Shaping a minibinder against a SUKH-4 family immunity protein

The target, a SUKH-4 family immunity protein from an unclassified Streptomyces, poses a problem of mixed chemistry. Its site combines aromatic and aliphatic side chains, which favor burial, with acids and arginines, which need water or a polar partner. A binder has to cover the first group while accommodating the second. All structures and binding effects here are computed rather than measured, and may be mistaken.

Target sequence, possibly one domain of the protein: MARTVPGQEVHVRREARQAQGPPEACRSWLRVGYFPTAIAALNPADGRIYEFSHDGDGNPVLIHRNVESLVRSLIVLKKFCEEREENEDLDPQELRRRIEAFDDLPFAVERSEWNRMYEEIVDGIF

Starting minibinder of 94 residues: HLLTAAEALAEIARLYGEIMGLIARTERAFAAADPGDETKRQFRVLFREHTVRFRRKFREQLRKAGGQEELLRDLVGALRRQVDRYEDMLAIAQ

Co-folded model of the target and the binder:
């Protein structure tokens, strides 16, 4: 059985980012992973992780302080989803609290992939 | 305007059908993509995994709702969010 959690398949890649109309600095950013509808990229100038959403306006959204935060968050998400499969009463806000314990950026912008995934979990339809 | 149970069930059926159509179109778009495009291969994996979970959760939520008007309305809202999500996945696949 292939069970899916949001962000479980985020893979770290290294390649130059191009041709998106963002500030020039974004052109050289390293793609480090994928969310269901967005790409995560590392800005080498500040070490932070930004999201480029397919439904966005092309502007990066700051979503993690660094790569460690991204990796830790994905591990938290995986564990949370596994726990919820065995205990449907597990409060979805626990996912948010666990991640916010080490990085308050993932949920700071309403339209971030983390907020989209959170709302789908709250809806019970994902 | 609050939907009655009958209206909510009709809307649920319409939205679910729309999502199934988006899923089929998205599969065709990924199938037409360059086999060497690793980025699209990764998105295709995420899309398929999302779809497996979505179909399972939809059945659970529909069963849980039964004929309960408030729960059927909640499911309509959740499905509208999923339409938006699947439109984004189709756009990525194309």
């Amino acid at each position: 059985m292939a069970r899916t959690v949001p962000g479980q398949e985020v893979h770290v890649r290294r390649e130059a980012r191009q041709a998106q109309g963002p500030p020039e600095a974004c052109r050289s950013w390293l793609r480090v992973g994928y969310f269901p509808t967005a790409i995560a990229a590392l800005n080498p100038a500040d070490g932070r992780i930004y999201e480029f959403s397919h439904d966005g306006d092309g502007n990066p959204v700051l979503i993690h302080r660094n790569v460690e935060s991204l990796v830790r968050s994905l591990i938290v998400l995986k564990k949370f989803c596994e726990e919820r499969e065995e205990n449907e009463d597990l409060d979805p806000q626990e996912l948010r609290r666990r991640i916010e314990a080490f990085d308050d950026l993932p949920f700071a912008v309403e339209r971030s992939e983390w907020n989209r995934m959170y709302e789908e979990i709250v809806d019970g339809i994902f | 305007h609050l939907l009655t149970a009958a209206e909510a069930l009709a809307e649920i059926a319409r939205l679910y059908g729309e999502i199934m159509g988006l899923i089929a179109r998205t599969e065709r778009a990924f199938a037409a993509a360059d086999p060497g495009d690793e980025t699209k291969r990764q998105f295709r994996v995420l899309f398929r995994e999302h779809t497996v979970r979505f179909r399972r959760k939809f059945r659970e939520q529909l069963r849980k709702a039964g004929g309960q008007e408030e729960l059927l309305r909640d499911l309509v809202g959740a499905l509208r969010r999923q339409v938006d999500r699947y439109e984004d996945m189709l756009a990525i696949a194309q």

The binder's second helix lies along target Y34 to P36 and reaches I125 and F126, while its third helix faces target T37 and a charged stretch from E113 to D123. Each variant is compared with the parent, the best design so far.

The first variant, M89G, removes a third-helix methionine that rests against target T37. The substitution is predicted to diminish binding, and no reliable pose emerges. Glycine offers no side chain to cover the threonine and tends to loosen helices, either of which could be responsible.

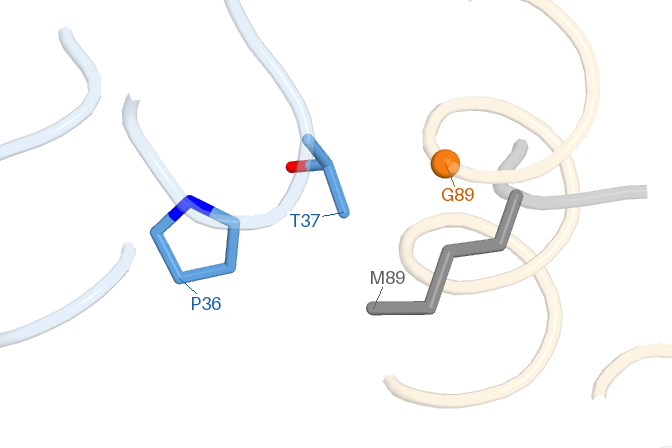
Binder M89G near target P36 and T37, with the old side chain in gray, the new residue in orange and target residues in blue. Throughout, dashed lines are the polar contacts of just the one model drawn; a bond that most other predictions lack is treated as absent in the text.

R53M and R85I come together. Binder R53 lies against target F126, while binder R85 touches P36 and R116, hydrogen bonds to T37 and forms salt bridges with E113 and E120. The pair is predicted to diminish binding sharply, leaving the placement uncertain. Isoleucine cannot reproduce the polar network of R85, a plausible cause, though R53M may share the blame.

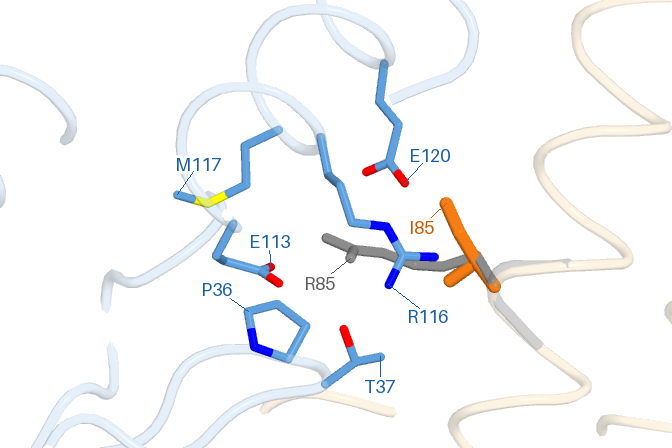
R85I overlaid on the parent's pose, near target T37, E113, R116 and E120.

The next variant combines L46M and R81N. Binder L46 nestles against target Y34, F35 and P36, and binder R81 pairs with target D123. A large loss of binding is predicted, without a dependable pose. Methionine is more flexible than leucine, and asparagine is short and uncharged, so poorer packing, a lost salt bridge or both may be at work.

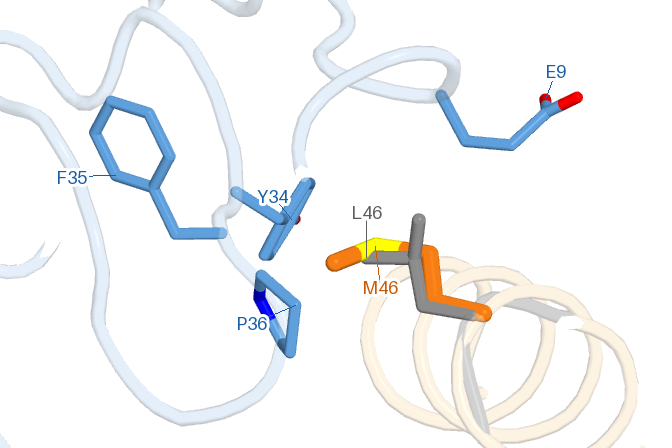
L46M overlaid on the parent's pose, beside target Y34, F35 and P36.

R56D reverses the charge of a second-helix arginine that forms a salt bridge with target E85. It is predicted to boost binding and becomes the parent. The aspartate makes no lasting contact with the target, so the contacts do not explain the gain. The salt bridge appears dispensable in this design.

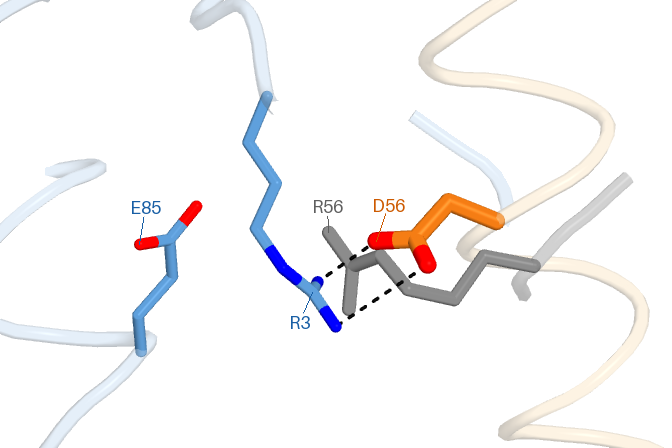
R56D with target R3 and E85.

E38R and E49L replace acids on the second helix. Binder E38 pairs with target R13, while binder E49 touches T4 and E9, sitting near the latter's like charge, and has a backbone hydrogen bond with T4. Together they are predicted to diminish binding greatly, and the pose becomes unreliable. An arginine facing R13 would turn attraction into repulsion, but its effect cannot be separated from that of E49L.

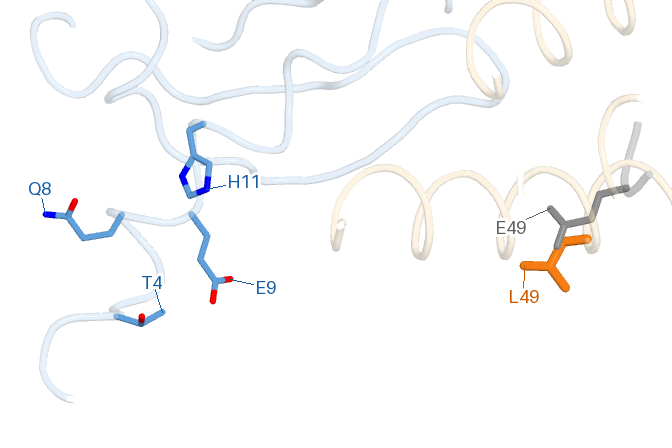
E49L near target T4, Q8, E9 and H11.

A78H puts a ring in place of a small third-helix side chain that lies against target D123 and I125. The prediction is for much diminished binding, with no convincing placement. The helix probably approaches the target too closely here to leave room for histidine.

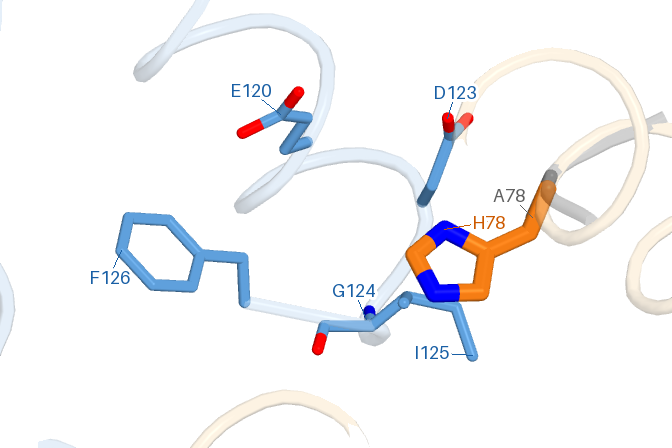
A78H overlaid on the parent's pose, near target D123, G124 and I125.

Near the end of that helix, I92Q alters an isoleucine that touches target T37 and H54. This change is predicted to diminish binding steeply and yields no trustworthy pose. A branched hydrocarbon likely covers these residues better than a flexible amide that prefers water.

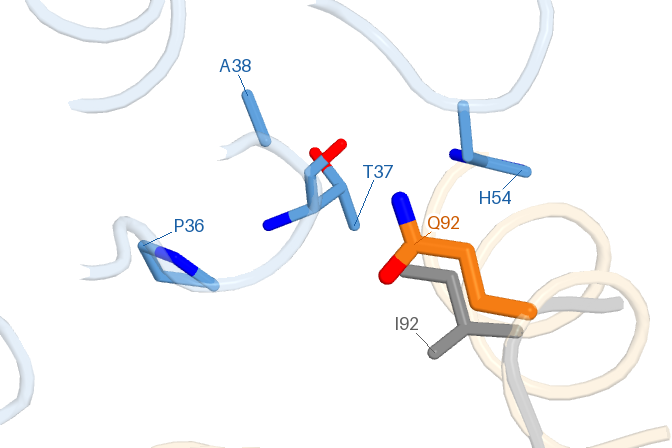
I92Q overlaid on the parent's pose, near target T37 and H54.

Q42H exchanges a second-helix glutamine that leans on target Y34. It is predicted to boost binding substantially, and the new parent carries both H42 and D56. The histidine also leans on Y34, while contacts from binder T39 to Y34, H50 to F126 and Q61 to I125 drop away. A flat, rigid ring may suit the tyrosine better, though these contacts alone do not account for so large a gain.

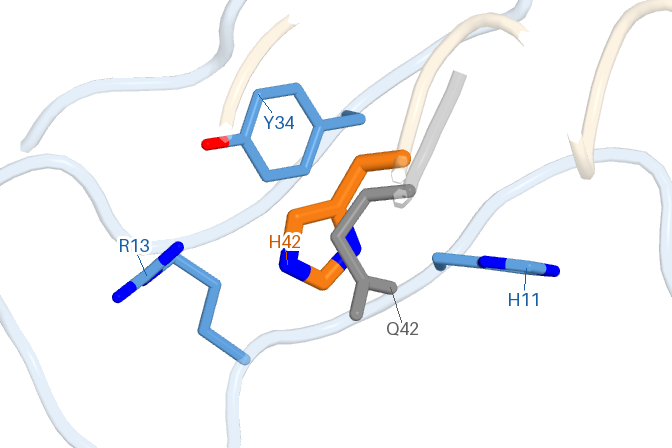
Q42H with target H11, R13 and Y34.

D56R restores the original arginine, accompanied by D74N on the third helix. Neither aspartate has a persistent target contact. The combination is predicted to boost binding and is carried forward with H42. Binder R56 regains its bridge to target E85, binder E60 no longer sits near the like charge of target E88, and N74 makes no lasting contact. Shedding negative charge may help against this acidic surface, but neither substitution can claim the credit. Since R56D was favorable earlier, the preference at 56 may depend on context, or D74N may supply the gain.

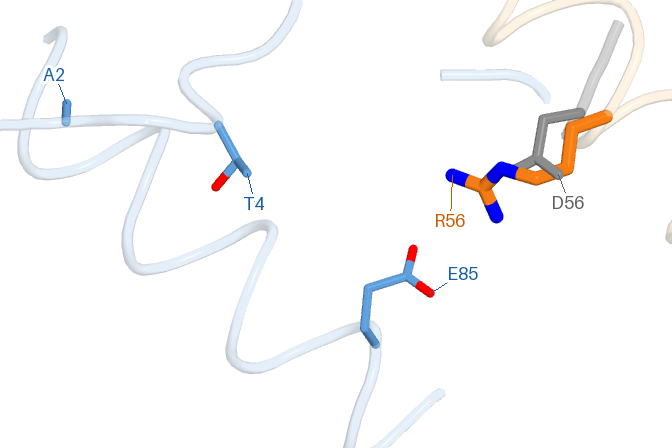
D56R with target A2, T4 and E85.

K57R is paired with R85E. Binder K57 bridges to target E85 and lies across I125 and F126, while binder R85 holds its network with target T37, E113 and E120. Binding is predicted to diminish greatly, and no credible pose is found. A glutamate facing those acids is the likelier culprit, since K57R preserves charge. Both variants that remove R85 fare badly, although each includes another substitution.

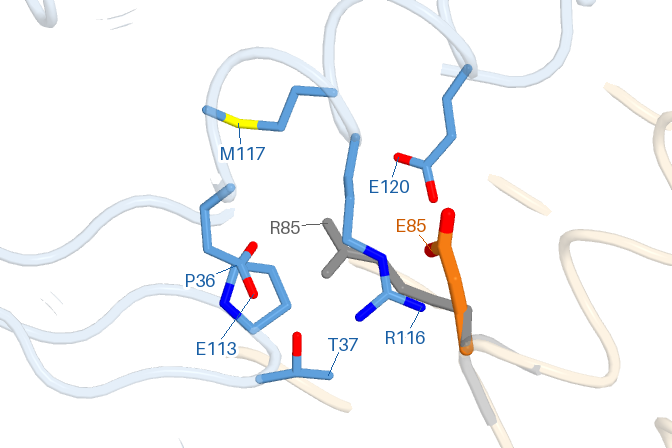
R85E overlaid on the parent's pose, near target T37, E113, R116 and E120.

H42R replaces the histidine, which in the current parent touches target H11, R13 and Y34 and hydrogen bonds to R13. The variant is predicted to diminish binding. Arginine still reaches H11 and Y34, but it loses the hydrogen bond and brings positive charge close to R13. Histidine, usually neutral, can accept a hydrogen bond from an arginine, which may explain its advantage.

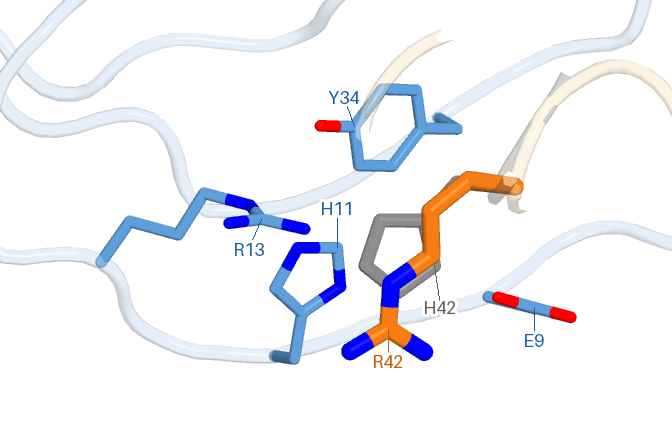
H42R among target E9, H11, R13 and Y34.

A78Q changes the alanine that now touches target D123. It is predicted to diminish binding markedly. The glutamine nevertheless contacts D123 and I125 and hydrogen bonds to their backbones. Elsewhere, binder R56 gains a hydrogen bond to the backbone of target T4, and binder K57 loses its bridge to E85. As with histidine, extra bulk at 78 may disturb the seating of the helices, so added contacts need not mean a better design.

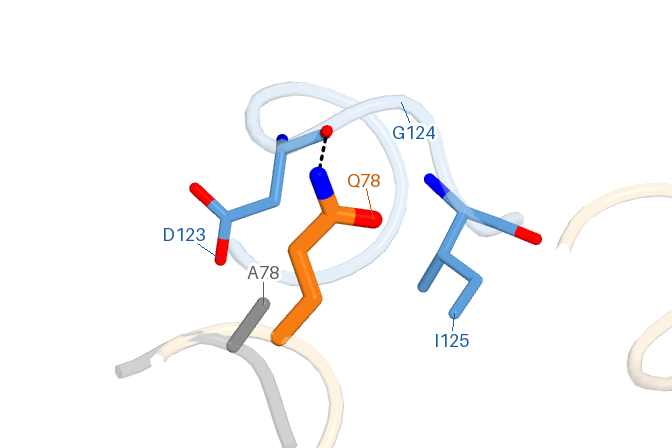
A78Q beside target D123, G124 and I125.

H42Q puts the starting glutamine back in place of the ring that meets target H11, R13 and Y34. The reversal is predicted to diminish binding. Glutamine retains only the Y34 contact, and the salt bridge from binder K64 to target E88 also disappears. Histidine thus outperforms glutamine in both backgrounds, plausibly because it combines ring packing with a well-placed polar atom.

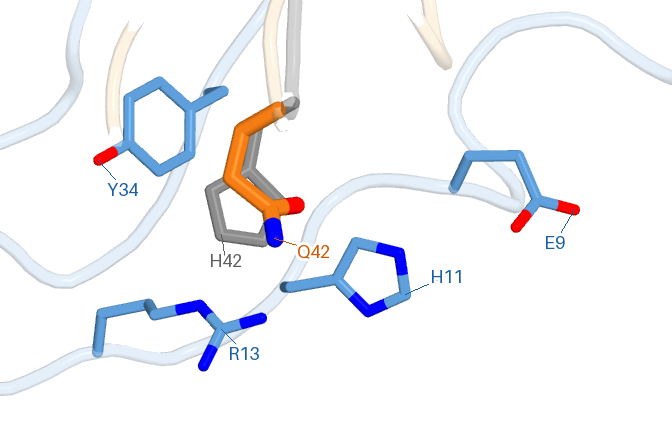
H42Q among target E9, H11, R13 and Y34.

H50Y enlarges a second-helix residue that only grazes target E120. Predicted binding is essentially unchanged, so the parent stays. Tyrosine reaches target P36, E120 and F126 and hydrogen bonds to E120. Binder R53 gains a bridge to target E85, but binder Q82 loses its own hydrogen bond to E120, suggesting that gains and losses cancel.

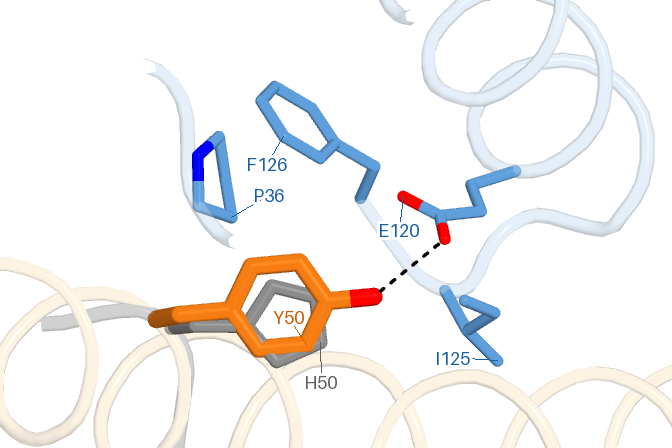
H50Y with target P36, E120, I125 and F126.

M89T returns to the methionine covering target T37. This substitution is predicted to diminish binding severely, with no well-defined pose. Like glycine, threonine is shorter than methionine and less suited to a helix, so reach or helix stability may matter. The contacts do not reveal why it fares worse than glycine did against an earlier parent.

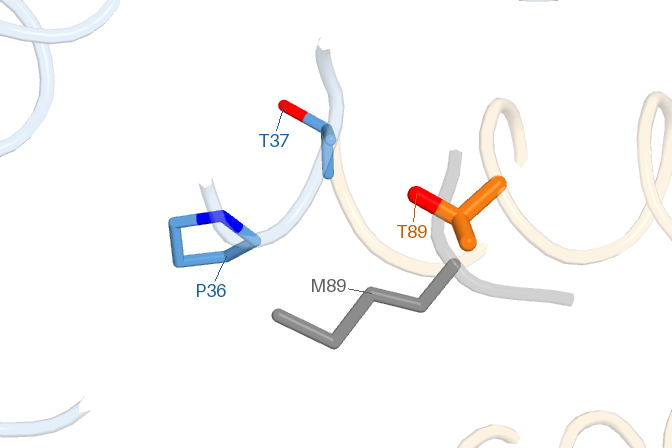
M89T overlaid on the parent's pose, near target P36 and T37.

Q61S shortens a second-helix glutamine that rests on target G124. It is predicted to leave binding about the same and is not adopted. Serine hydrogen bonds to the backbone of G124, apparently an even trade for the lost packing.

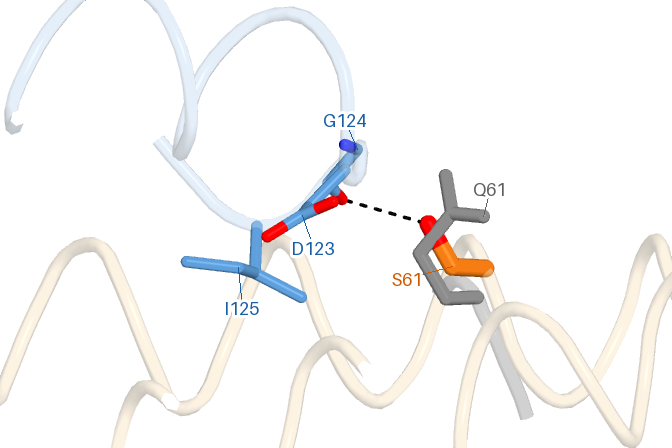
Q61S near target D123, G124 and I125.

The best design overall is the one produced by D56R and D74N. With R56 restored, it differs from the start only by Q42H and D74N. It has a confidently modelled interface and is predicted to bind far better than the starting design.

Final sequence: HLLTAAEALAEIARLYGEIMGLIARTERAFAAADPGDETKRHFRVLFREHTVRFRRKFREQLRKAGGQEELLRNLVGALRRQVDRYEDMLAIAQ

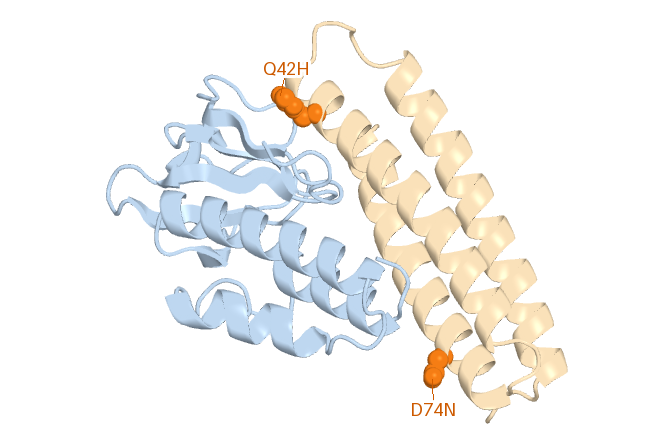
The final complex, with the target in pale blue, the binder in pale orange and side chains that differ from the start as orange spheres.

Against this target, the predictions favor histidine at binder position 42, beside target H11, R13 and Y34, over glutamine or arginine. They favor small alanine at 78 against target D123, and nonpolar methionine at 89 and isoleucine at 92 over target T37. These preferences rest on single substitutions. In the modelled complex, binder F43 and L46 also cover the target's Y34 to P36 stretch, while binder F54 and K57 cover I125.

The predictions also support keeping binder R85 toward target E113 and E120, R81 toward D123, and E38 toward R13, though that evidence comes only from paired substitutions. Binder positions 50 and 61 tolerate the alternatives tried, and 56 shows no consistent charge preference. The changes to avoid are bulk at 78, short or polar replacements at 89 and 92, positive charge facing target R13 and, probably, an acid at 85.